# Design review: a small binder against a fungal phosphoesterase domain

The target is a calcineurin-like phosphoesterase domain-containing protein from Pleosporaceae, possibly one domain of a longer chain. Its family is known for metal-dependent cleavage of phosphate esters. The binder is a 64-residue miniprotein. Structures and outcomes alike are computed: shifts in binding are judged by how well a structure prediction model rates the interface, and nothing has been tested at the bench.

Target sequence: MPLFTPQFQIVSDLHLETPLTTPQYTSFRLNFQANNLILLGDIGLVVNCRLFDFLRRTLEQNRGCRVFYILGNHEPYQTTYEQAHGLLRDFEQDAKEAFGGRFKFLCRDRYVVDKNITILCDGLGLAKTYSGASWFLDSYTM

Starting binder sequence: MKKLFSKIKRLIIEFNGKIIEFEIIAELYEDGKYRAVAYNLTDDVSTFIEQDKDGRSVFIDLKN

Computed backbone of the complex, before any changes:
């Protein structure tokens, strides 16, 4: 018998849109085994509705747990950052009814997980790294 | 074994009033293996757990 379930499971850079010939959205299985899952960017492309099917399946796997999503560089591919943010906010709003608000999209935001634990997300630093029109925003700086 | 890419992301958590900054590194290797590691940039203790199948998960427990 496990003594406890970990507080946080962090996953990034799944790139479910790859390989382009056989994307992984439906075949990939995440073994979600924590109270809080943080999807820390570059999970998949928001233009593919199967990304949101993956998020729904993830929320269904562990009905007592929360999922946090932070954008990476690739989510807006084939669209704009504004549309990617909008689609994730729309999904968050839909999840309020469908999943008891267990999905949170964090962008320049904070979320109190417990009385002594808060997740802080500062998207401003990533936006300030790139100023050229021809440059694609990178989700890391170092 | 040759590393194909390495991606670094930041996660910031306030725990008991203290700001803790984690650096999360995701690595892909030639043989298809993924590795995820986390460094606690604020404290001197680094703890990370690699999941066997995906290799991309890091598990963090914050305790007093």
């Amino acid at each position: 018998m496990p003594l406890f379930t970990p507080q946080f499971q962090i996953v990034s850079d799944l790139h479910l849109e790859t390989p382009l010939t056989t994307p992984q959205y439906t075949s990939f299985r995440l073994n979600f085994q924590a109270n809080n899952l943080i999807l820390l960017g570059d999970i998949g492309l928001v233009v593919n509705c199967r990304l949101f099917d993956f998020l729904r399946r993830t929320l269904e796997q562990n009905r007592g747990c929360r999922v946090f999503y932070i954008l990476g560089n690739h989510e807006p591919y084939q669209t704009t950052y504004e549309q990617a943010h909008g689609l994730l906010r729309d999904f968050e709003q839909d999840a309020k009814e469908a999943f008891g608000g267990r999905f949170k999209f964090l962008c320049r935001d904070r979320y109190v997980v417990d009385k002594n634990i808060t997740i802080l997300c500062d998207g401003l630093g990533l936006a300030k790294t790139y100023s050229g029109a021809s440059w694609f925003l990178d989700s890391y700086t170092m | 074994m040759k590393k194909l890419f390495s991606k670094i992301k930041r996660l910031i958590i306030e725990f008991n009033g203290k700001i803790i900054e984690f650096e999360i590194i995701a690595e892909l290797y030639e043989d298809g293996k993924y590795r995820a590691v986390a460094y606690n940039l604020t404290d001197d203790v680094s703890t990370f757990i690699e999941q066997d199948k995906d290799g991309r998960s890091v598990f963090i427990d914050l305790k007093n």

The site combines exposed strand edges with neighboring loops. Binder strand 1 pairs through its backbone with the target's Thr118 and Leu120, and strand 5 pairs with the target's Phe8 and Ile10. Between them lies a greasy patch formed by the target's Ile10, Ile38 and Leu40. Charge surrounds it: Asp13 and Asp42 on one side, Arg110 on another.

Each trial changes the reference, meaning the best design so far by prediction. The starting design is the first reference.

## Trial 1: E14N

Binder Glu14, in strand 1, forms a salt bridge with the target's Arg110 and a backbone pair with Thr118. The replacement is Asn, which is polar but uncharged.

The variant is far less likely to bind, by the model, and the reference stays. No trustworthy placement emerges, so there are no new contacts to read. The likely reason is the lost negative charge opposite Arg110.

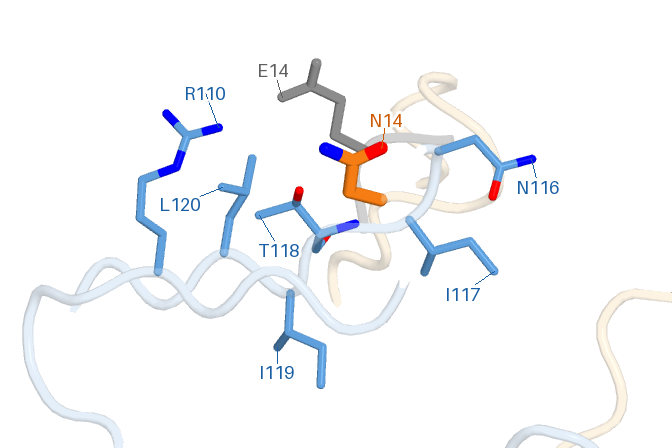
E14N laid onto the earlier pose, with the old side chain gray, the new one orange, and the target's Arg110 and Asn116 to Leu120 blue. The close-ups each come from a single predicted structure, whose polar contacts are dashed; some don't hold up in repeat predictions, and the text doesn't count them.

## Trial 2: L11E + Y34E + L62R

Leu11 sits on the target's Ile10, Ile38 and Leu40. Tyr34, in strand 3, only grazes Asp13. Leu62, in strand 5, packs on Ile117 while its backbone bonds to Gln7. All three replacements bring charge.

Predicted affinity decreases sharply, and the reference is unchanged. The model finds no dependable pose. An acid at position 11 would face a greasy patch, a probable contributor, but the trial cannot separate the three changes.

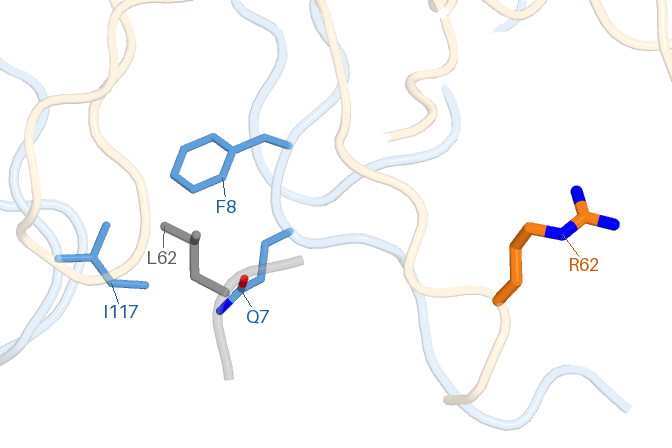
L62R laid onto the earlier pose, near the target's Gln7, Phe8 and Ile117.

## Trial 3: F59R

Phe59, in strand 5, packs on the target's Pro6, Gln9 and Gln33. Arg replaces the aromatic ring with a long, charged chain.

The model sees almost no difference, and the reference stays. Arg59 still packs on Pro6 and Gln33 and adds a hydrogen bond to Gln33, while binder Leu62 now reaches Phe8. The glutamines probably make this spot accept a polar side chain as readily as a greasy one.

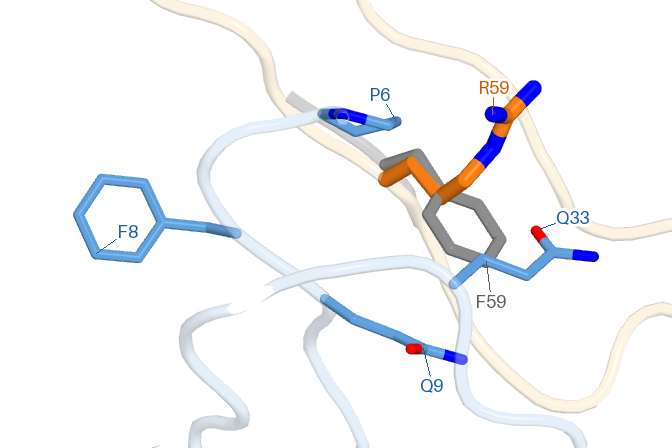
F59R beside the target's Pro6, Phe8, Gln9 and Gln33.

## Trial 4: K7Q + L11V + R56V + F59M

Lys7 packs on the target's Asp13, Leu11 fills the greasy patch, Arg56 lies on Leu14 from a loop, and Phe59 covers Pro6, Gln9 and Gln33. The replacements are Gln, two Val and Met.

This combination is predicted to diminish binding, so none of it is carried forward. The pose shifts. Gln7 bonds to Asp42 and Met59 keeps its predecessor's contacts, but Val11 and Val56 make only light ones. The shorter Val11 may fill the patch less well, though no single change can be blamed.

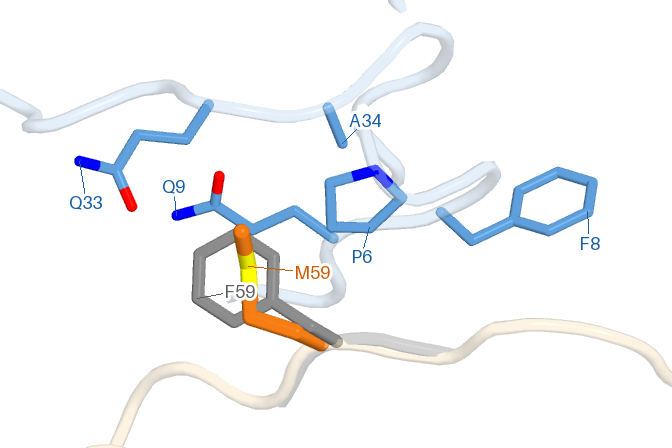
F59M beside the target's Pro6, Phe8, Gln9, Gln33 and Ala34.

## Trial 5: I8F

Ile8, in strand 1, has no steady contact with the target. Phe is larger and aromatic.

Predicted binding is essentially level, and the reference keeps Ile8. Phe8 of the binder finds no steady contact either, which probably explains why the change matters so little.

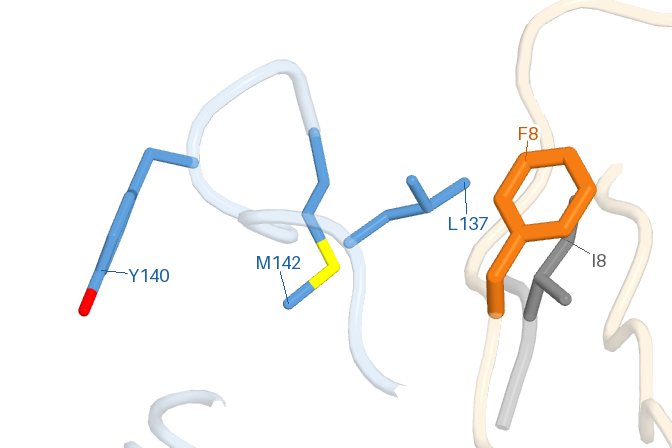
I8F, with the target's Leu137, Tyr140 and Met142.

## Trial 6: K7Q + I13L + N16V

Lys7 packs on the target's Asp13 and Ile13 on Phe8. Asn16, in the loop after strand 1, touches Asn116 through both backbone and side chain. Gln, Leu and Val take their places.

By the model, the trio is much less likely to bind, and the reference stands. No reliable pose remains. The old contacts do not explain so large a drop, and the trial does not show which replacement matters most.

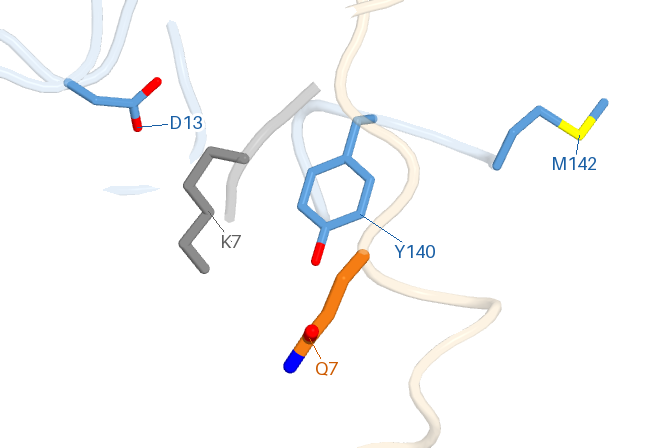
K7Q laid onto the earlier pose, near the target's Asp13, Tyr140 and Met142.

## Trial 7: L11V + E14L + N16T + D61V

Leu11 fills the greasy patch, Glu14 pairs with the target's Arg110, and Asn16 meets Asn116. Asp61, in strand 5, packs on Pro6 and its side chain bonds to the backbone of Gln7. Val, Leu, Thr and Val replace them.

The prediction is a steep loss of binding, and nothing is kept. The model cannot place the variant with any assurance. Leu14 carries no charge to answer Arg110, a likely contributor in line with trial 1, but the other changes may share the cost.

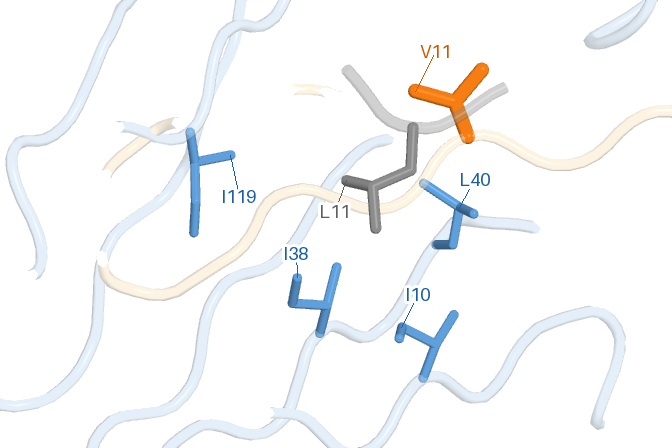
L11V laid onto the earlier pose, among the target's Ile10, Ile38, Leu40 and Ile119.

## Trial 8: I12L + A26T + L62F

Ile12 pairs by backbone with the target's Leu120 and packs on it. Ala26, in strand 2, rests on Asp13. Leu62 packs on Ile117. The new residues are Leu, Thr and Phe.

This set is predicted to boost binding, and all three replacements enter the reference. Leu12 keeps the old contacts, Thr26 adds a hydrogen bond to Ser12, and Phe62 reaches Phe8 as well as Ile117. The broader aromatic contact at 62 may help, but the gain belongs to the set.

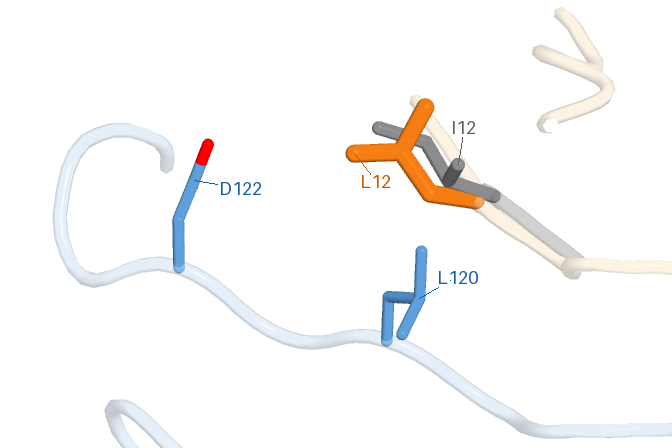
I12L beside the target's Leu120 and Asp122.

## Trial 9: K9E + R56A + F62W

Lys9, in strand 1, forms salt bridges with the target's Asp13 and Asp42. Arg56 packs on Leu14, and Phe62 on Phe8 and Ile117. Glu, Ala and Trp replace them.

Binding becomes far less likely by the model, and the reference is retained. No pose can be trusted. Glu9 would set a negative charge against two aspartates, a plausible main cost, though the trial does not isolate it.

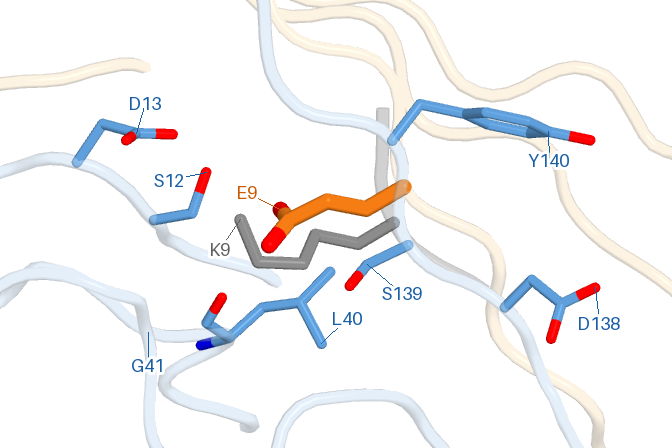
K9E near the target's Ser12, Asp13, Leu40, Gly41 and Asp138 to Tyr140.

## Trial 10: F5H + Y34E + R56S + F62Y

Phe5 has no steady contact. Tyr34 grazes the target's Asp13 and Leu14, Arg56 packs on Leu14, and Phe62 covers Phe8 and Ile117. The replacements are His, Glu, Ser and Tyr.

Predicted affinity decreases, and the reference remains as it was. The pose shifts: His5, Glu34 and Ser56 touch only lightly, and Tyr62 keeps its backbone bond to Gln7 but loses its packing. Glu34 near Asp13 places like charges together, one possible reason among four changes.

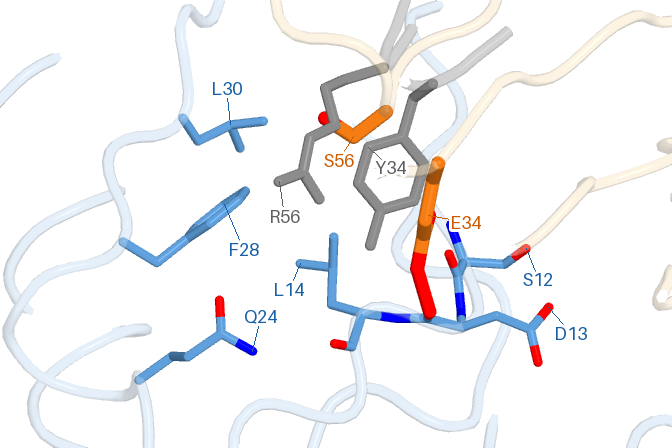
R56S and Y34E near the target's Ser12, Asp13, Leu14, Gln24, Phe28 and Leu30.

## Trial 11: L11F + I13Y + T26L

Leu11 fills the greasy patch, Ile13 lightly touches the target's Ile117 and Thr118, and Thr26 bonds to Ser12 and packs on Asp13. Phe, Tyr and Leu are all bulkier.

The set is predicted to diminish binding greatly, and none of it is kept. The pose moves: Phe11 swaps Leu40 for Ile119, Tyr13 still makes only light contact, and Leu26 loses the bond to Ser12. Lys7 and Lys9 gain polar contacts, yet the prediction is poor. The added bulk may not fit, but the trial leaves the culprit open.

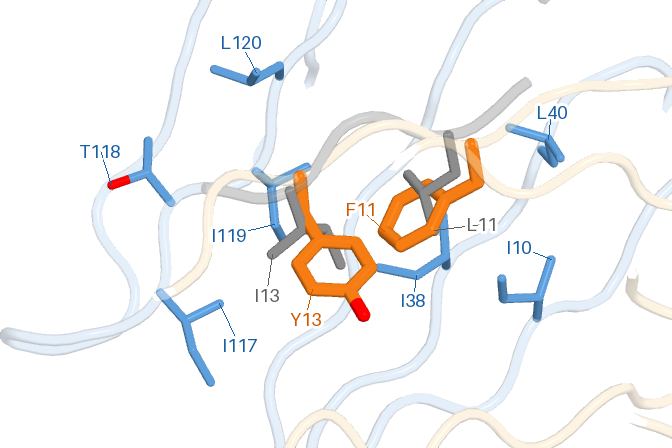
L11F and I13Y among the target's Ile10, Ile38, Leu40 and Ile117 to Leu120.

## Trial 12: L11D

Here Leu11 changes alone. It packs on the target's Ile10, Ile38 and Leu40, and Asp is shorter and negatively charged.

The model rates the variant far less likely to bind, and Leu11 stays. No dependable pose survives. The probable reason is a charge placed against a greasy surface, and here no other replacement clouds the result.

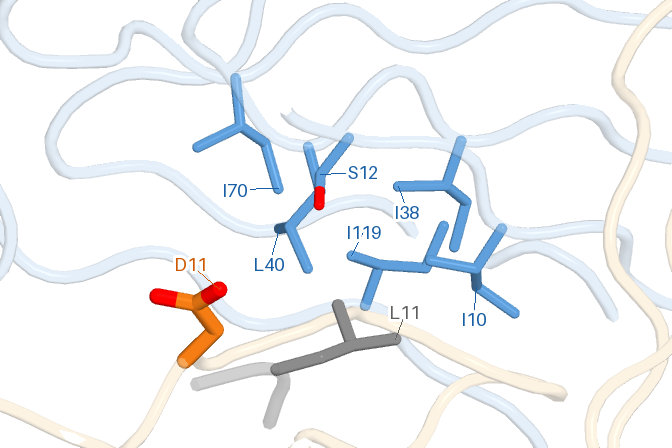
L11D laid onto the earlier pose, near the target's Ile10, Ser12, Ile38, Leu40, Ile70 and Ile119.

## Trial 13: N16K

Asn16 pairs with the backbone of the target's Asn116 and also hydrogen-bonds to its side chain. Lys is longer and positively charged.

Binding is more likely by the model, and Lys16 joins the reference. It keeps the backbone pair and packs on Asn116, without the side-chain bond. Elsewhere, Tyr34 gains a bond to the backbone of Leu14, while Thr26, Arg56 and Asn64 each lose a contact. These changes do not clearly explain the gain.

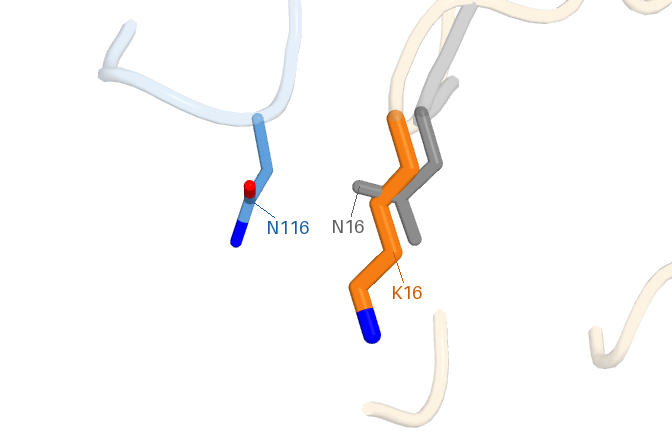
N16K beside the target's Asn116.

## Trial 14: K3I + K7S + S46P + D61Q

Lys3 and Ser46 have no steady contact. Lys7 packs on the target's Asp13. Asp61 packs on Pro6 and Gln7, and its side chain bonds to the backbone of Gln7. Ile, Pro, Ser and Gln replace them, in the order 3, 46, 7, 61.

Predicted affinity increases, and all four replacements are carried forward. Ser7 hydrogen-bonds to Asp13. Gln61 keeps the bond to Gln7's backbone and adds one to its side chain, a likely help since both are amides. Tyr34 also gains a bond to Gln24. Credit stays with the group.

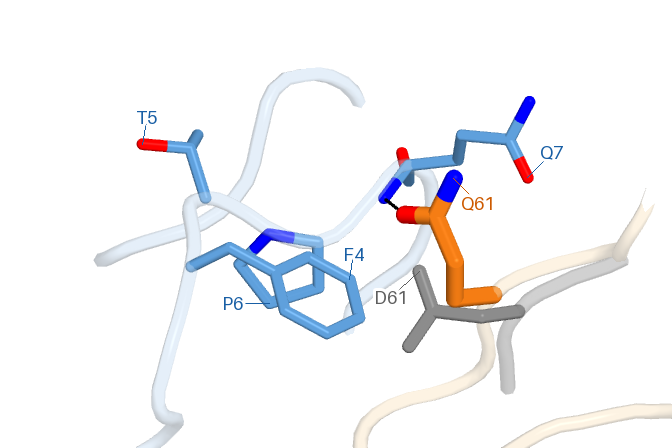
D61Q beside the target's Phe4, Thr5, Pro6 and Gln7.

## Trial 15: L12Q

Leu12 pairs by backbone with the target's Leu120 and packs on it. Gln is similar in length but polar.

The predicted outcome hardly moves, and the reference keeps Leu12. Gln12 holds both contacts, with small rearrangements around Phe5, Thr26 and Tyr34. The backbone pair does not depend on a greasy side chain, which may be why the swap is tolerated.

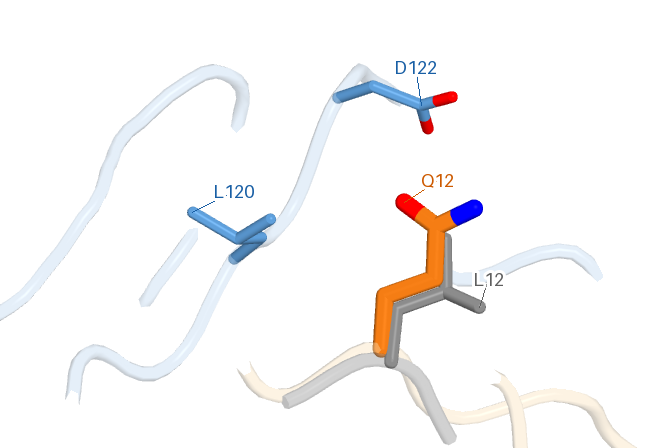
L12Q beside the target's Leu120 and Asp122.

## Trial 16: K9F + D54L + F62M

Lys9 bridges the target's Asp13 and Asp42, Asp54 grazes Asn31 from a loop, and Phe62 packs on Phe8. Phe, Leu and Met replace them.

The model predicts a severe loss, and the reference holds. It offers no credible pose. Phe9 cannot answer the two aspartates with a positive charge, a likely contributor, but the three changes are not separated.

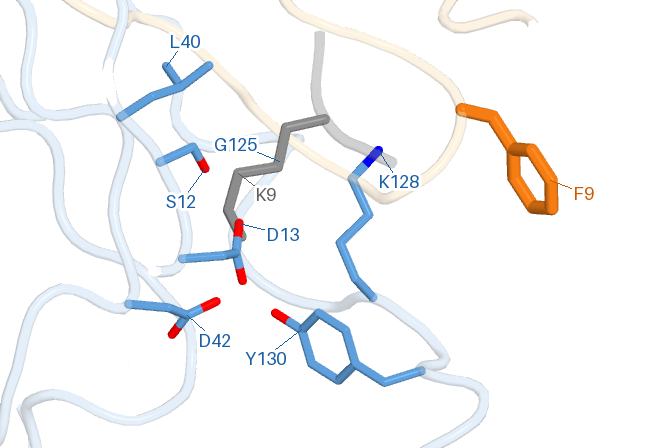
K9F laid onto the earlier pose, near the target's Ser12, Asp13, Leu40, Asp42, Gly125, Lys128 and Tyr130.

## Trial 17: L4F + K9E + D52T

Leu4 grazes the target's Trp135, Lys9 bridges Asp13 and Asp42, and Asp52 lightly touches Asn31. The new residues are Phe, Glu and Thr.

This variant is less likely to bind, by the model, and is not adopted. Phe4 and Thr52 still make only light contacts. Glu9 finds a salt bridge with Lys128 but sits near Asp13, so repulsion between like charges probably offsets that gain.

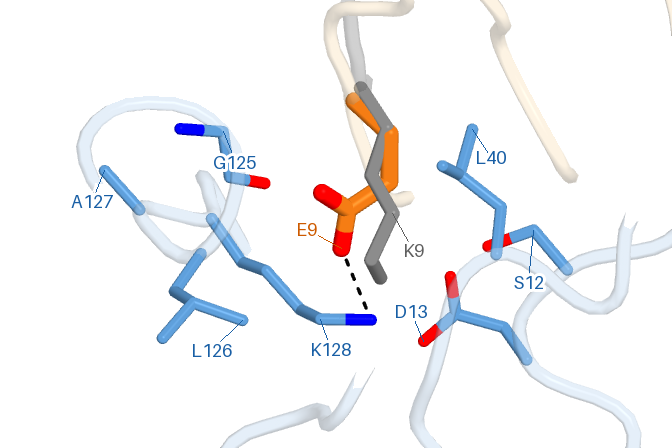
K9E near the target's Ser12, Asp13, Leu40 and Gly125 to Lys128.

## The resulting design

The best design by prediction is the reference from trial 14. It carries K3I, K7S, I12L, N16K, A26T, S46P, D61Q and L62F, and is predicted to bind far better than the starting design.

Final binder sequence: MKILFSSIKRLLIEFKGKIIEFEIITELYEDGKYRAVAYNLTDDVPTFIEQDKDGRSVFIQFKN

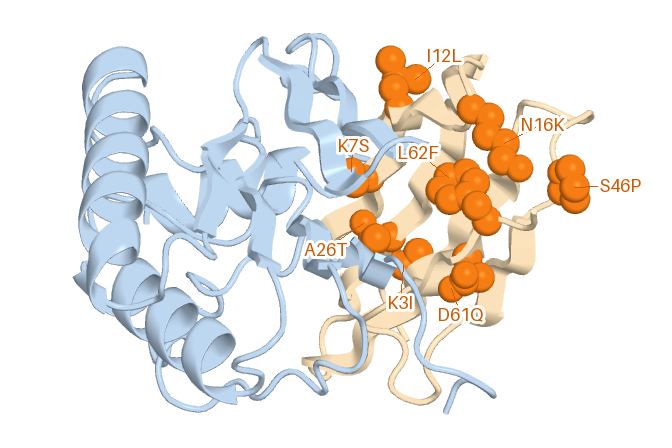
The whole final complex, with the target pale blue, the binder pale orange, and side chains that differ from the start shown as orange spheres.

## What this target wants from a binder

The predictions favor a greasy side chain at binder position 11, against the target's Ile10, Ile38 and Leu40. Leu is the best seen; Asp alone is very costly, and Glu, Val and Phe appear only in losing combinations. They also favor an acid at position 14 to meet Arg110, since Asn alone fails badly. Lys9 suits Asp13 and Asp42: every set replacing it with Glu or Phe loses, though never in isolation.

Along the edges, Lys16 has support from a single replacement, even if its contacts do not say why. Gln61 and Ser7 offer hydrogen bonds to Gln7 and Asp13, and Phe62 packs on Phe8, but each arrived in a group, so its own share is unknown. Tyr34 and Arg56 are worth keeping for now, as the sets that change them all lose.

Positions 8, 12 and 59 look more forgiving: I8F, L12Q and F59R each leave the prediction nearly level. Above all, the predictions advise against putting a negative charge in the greasy patch, removing the acid that faces Arg110, or placing an acid beside Asp13.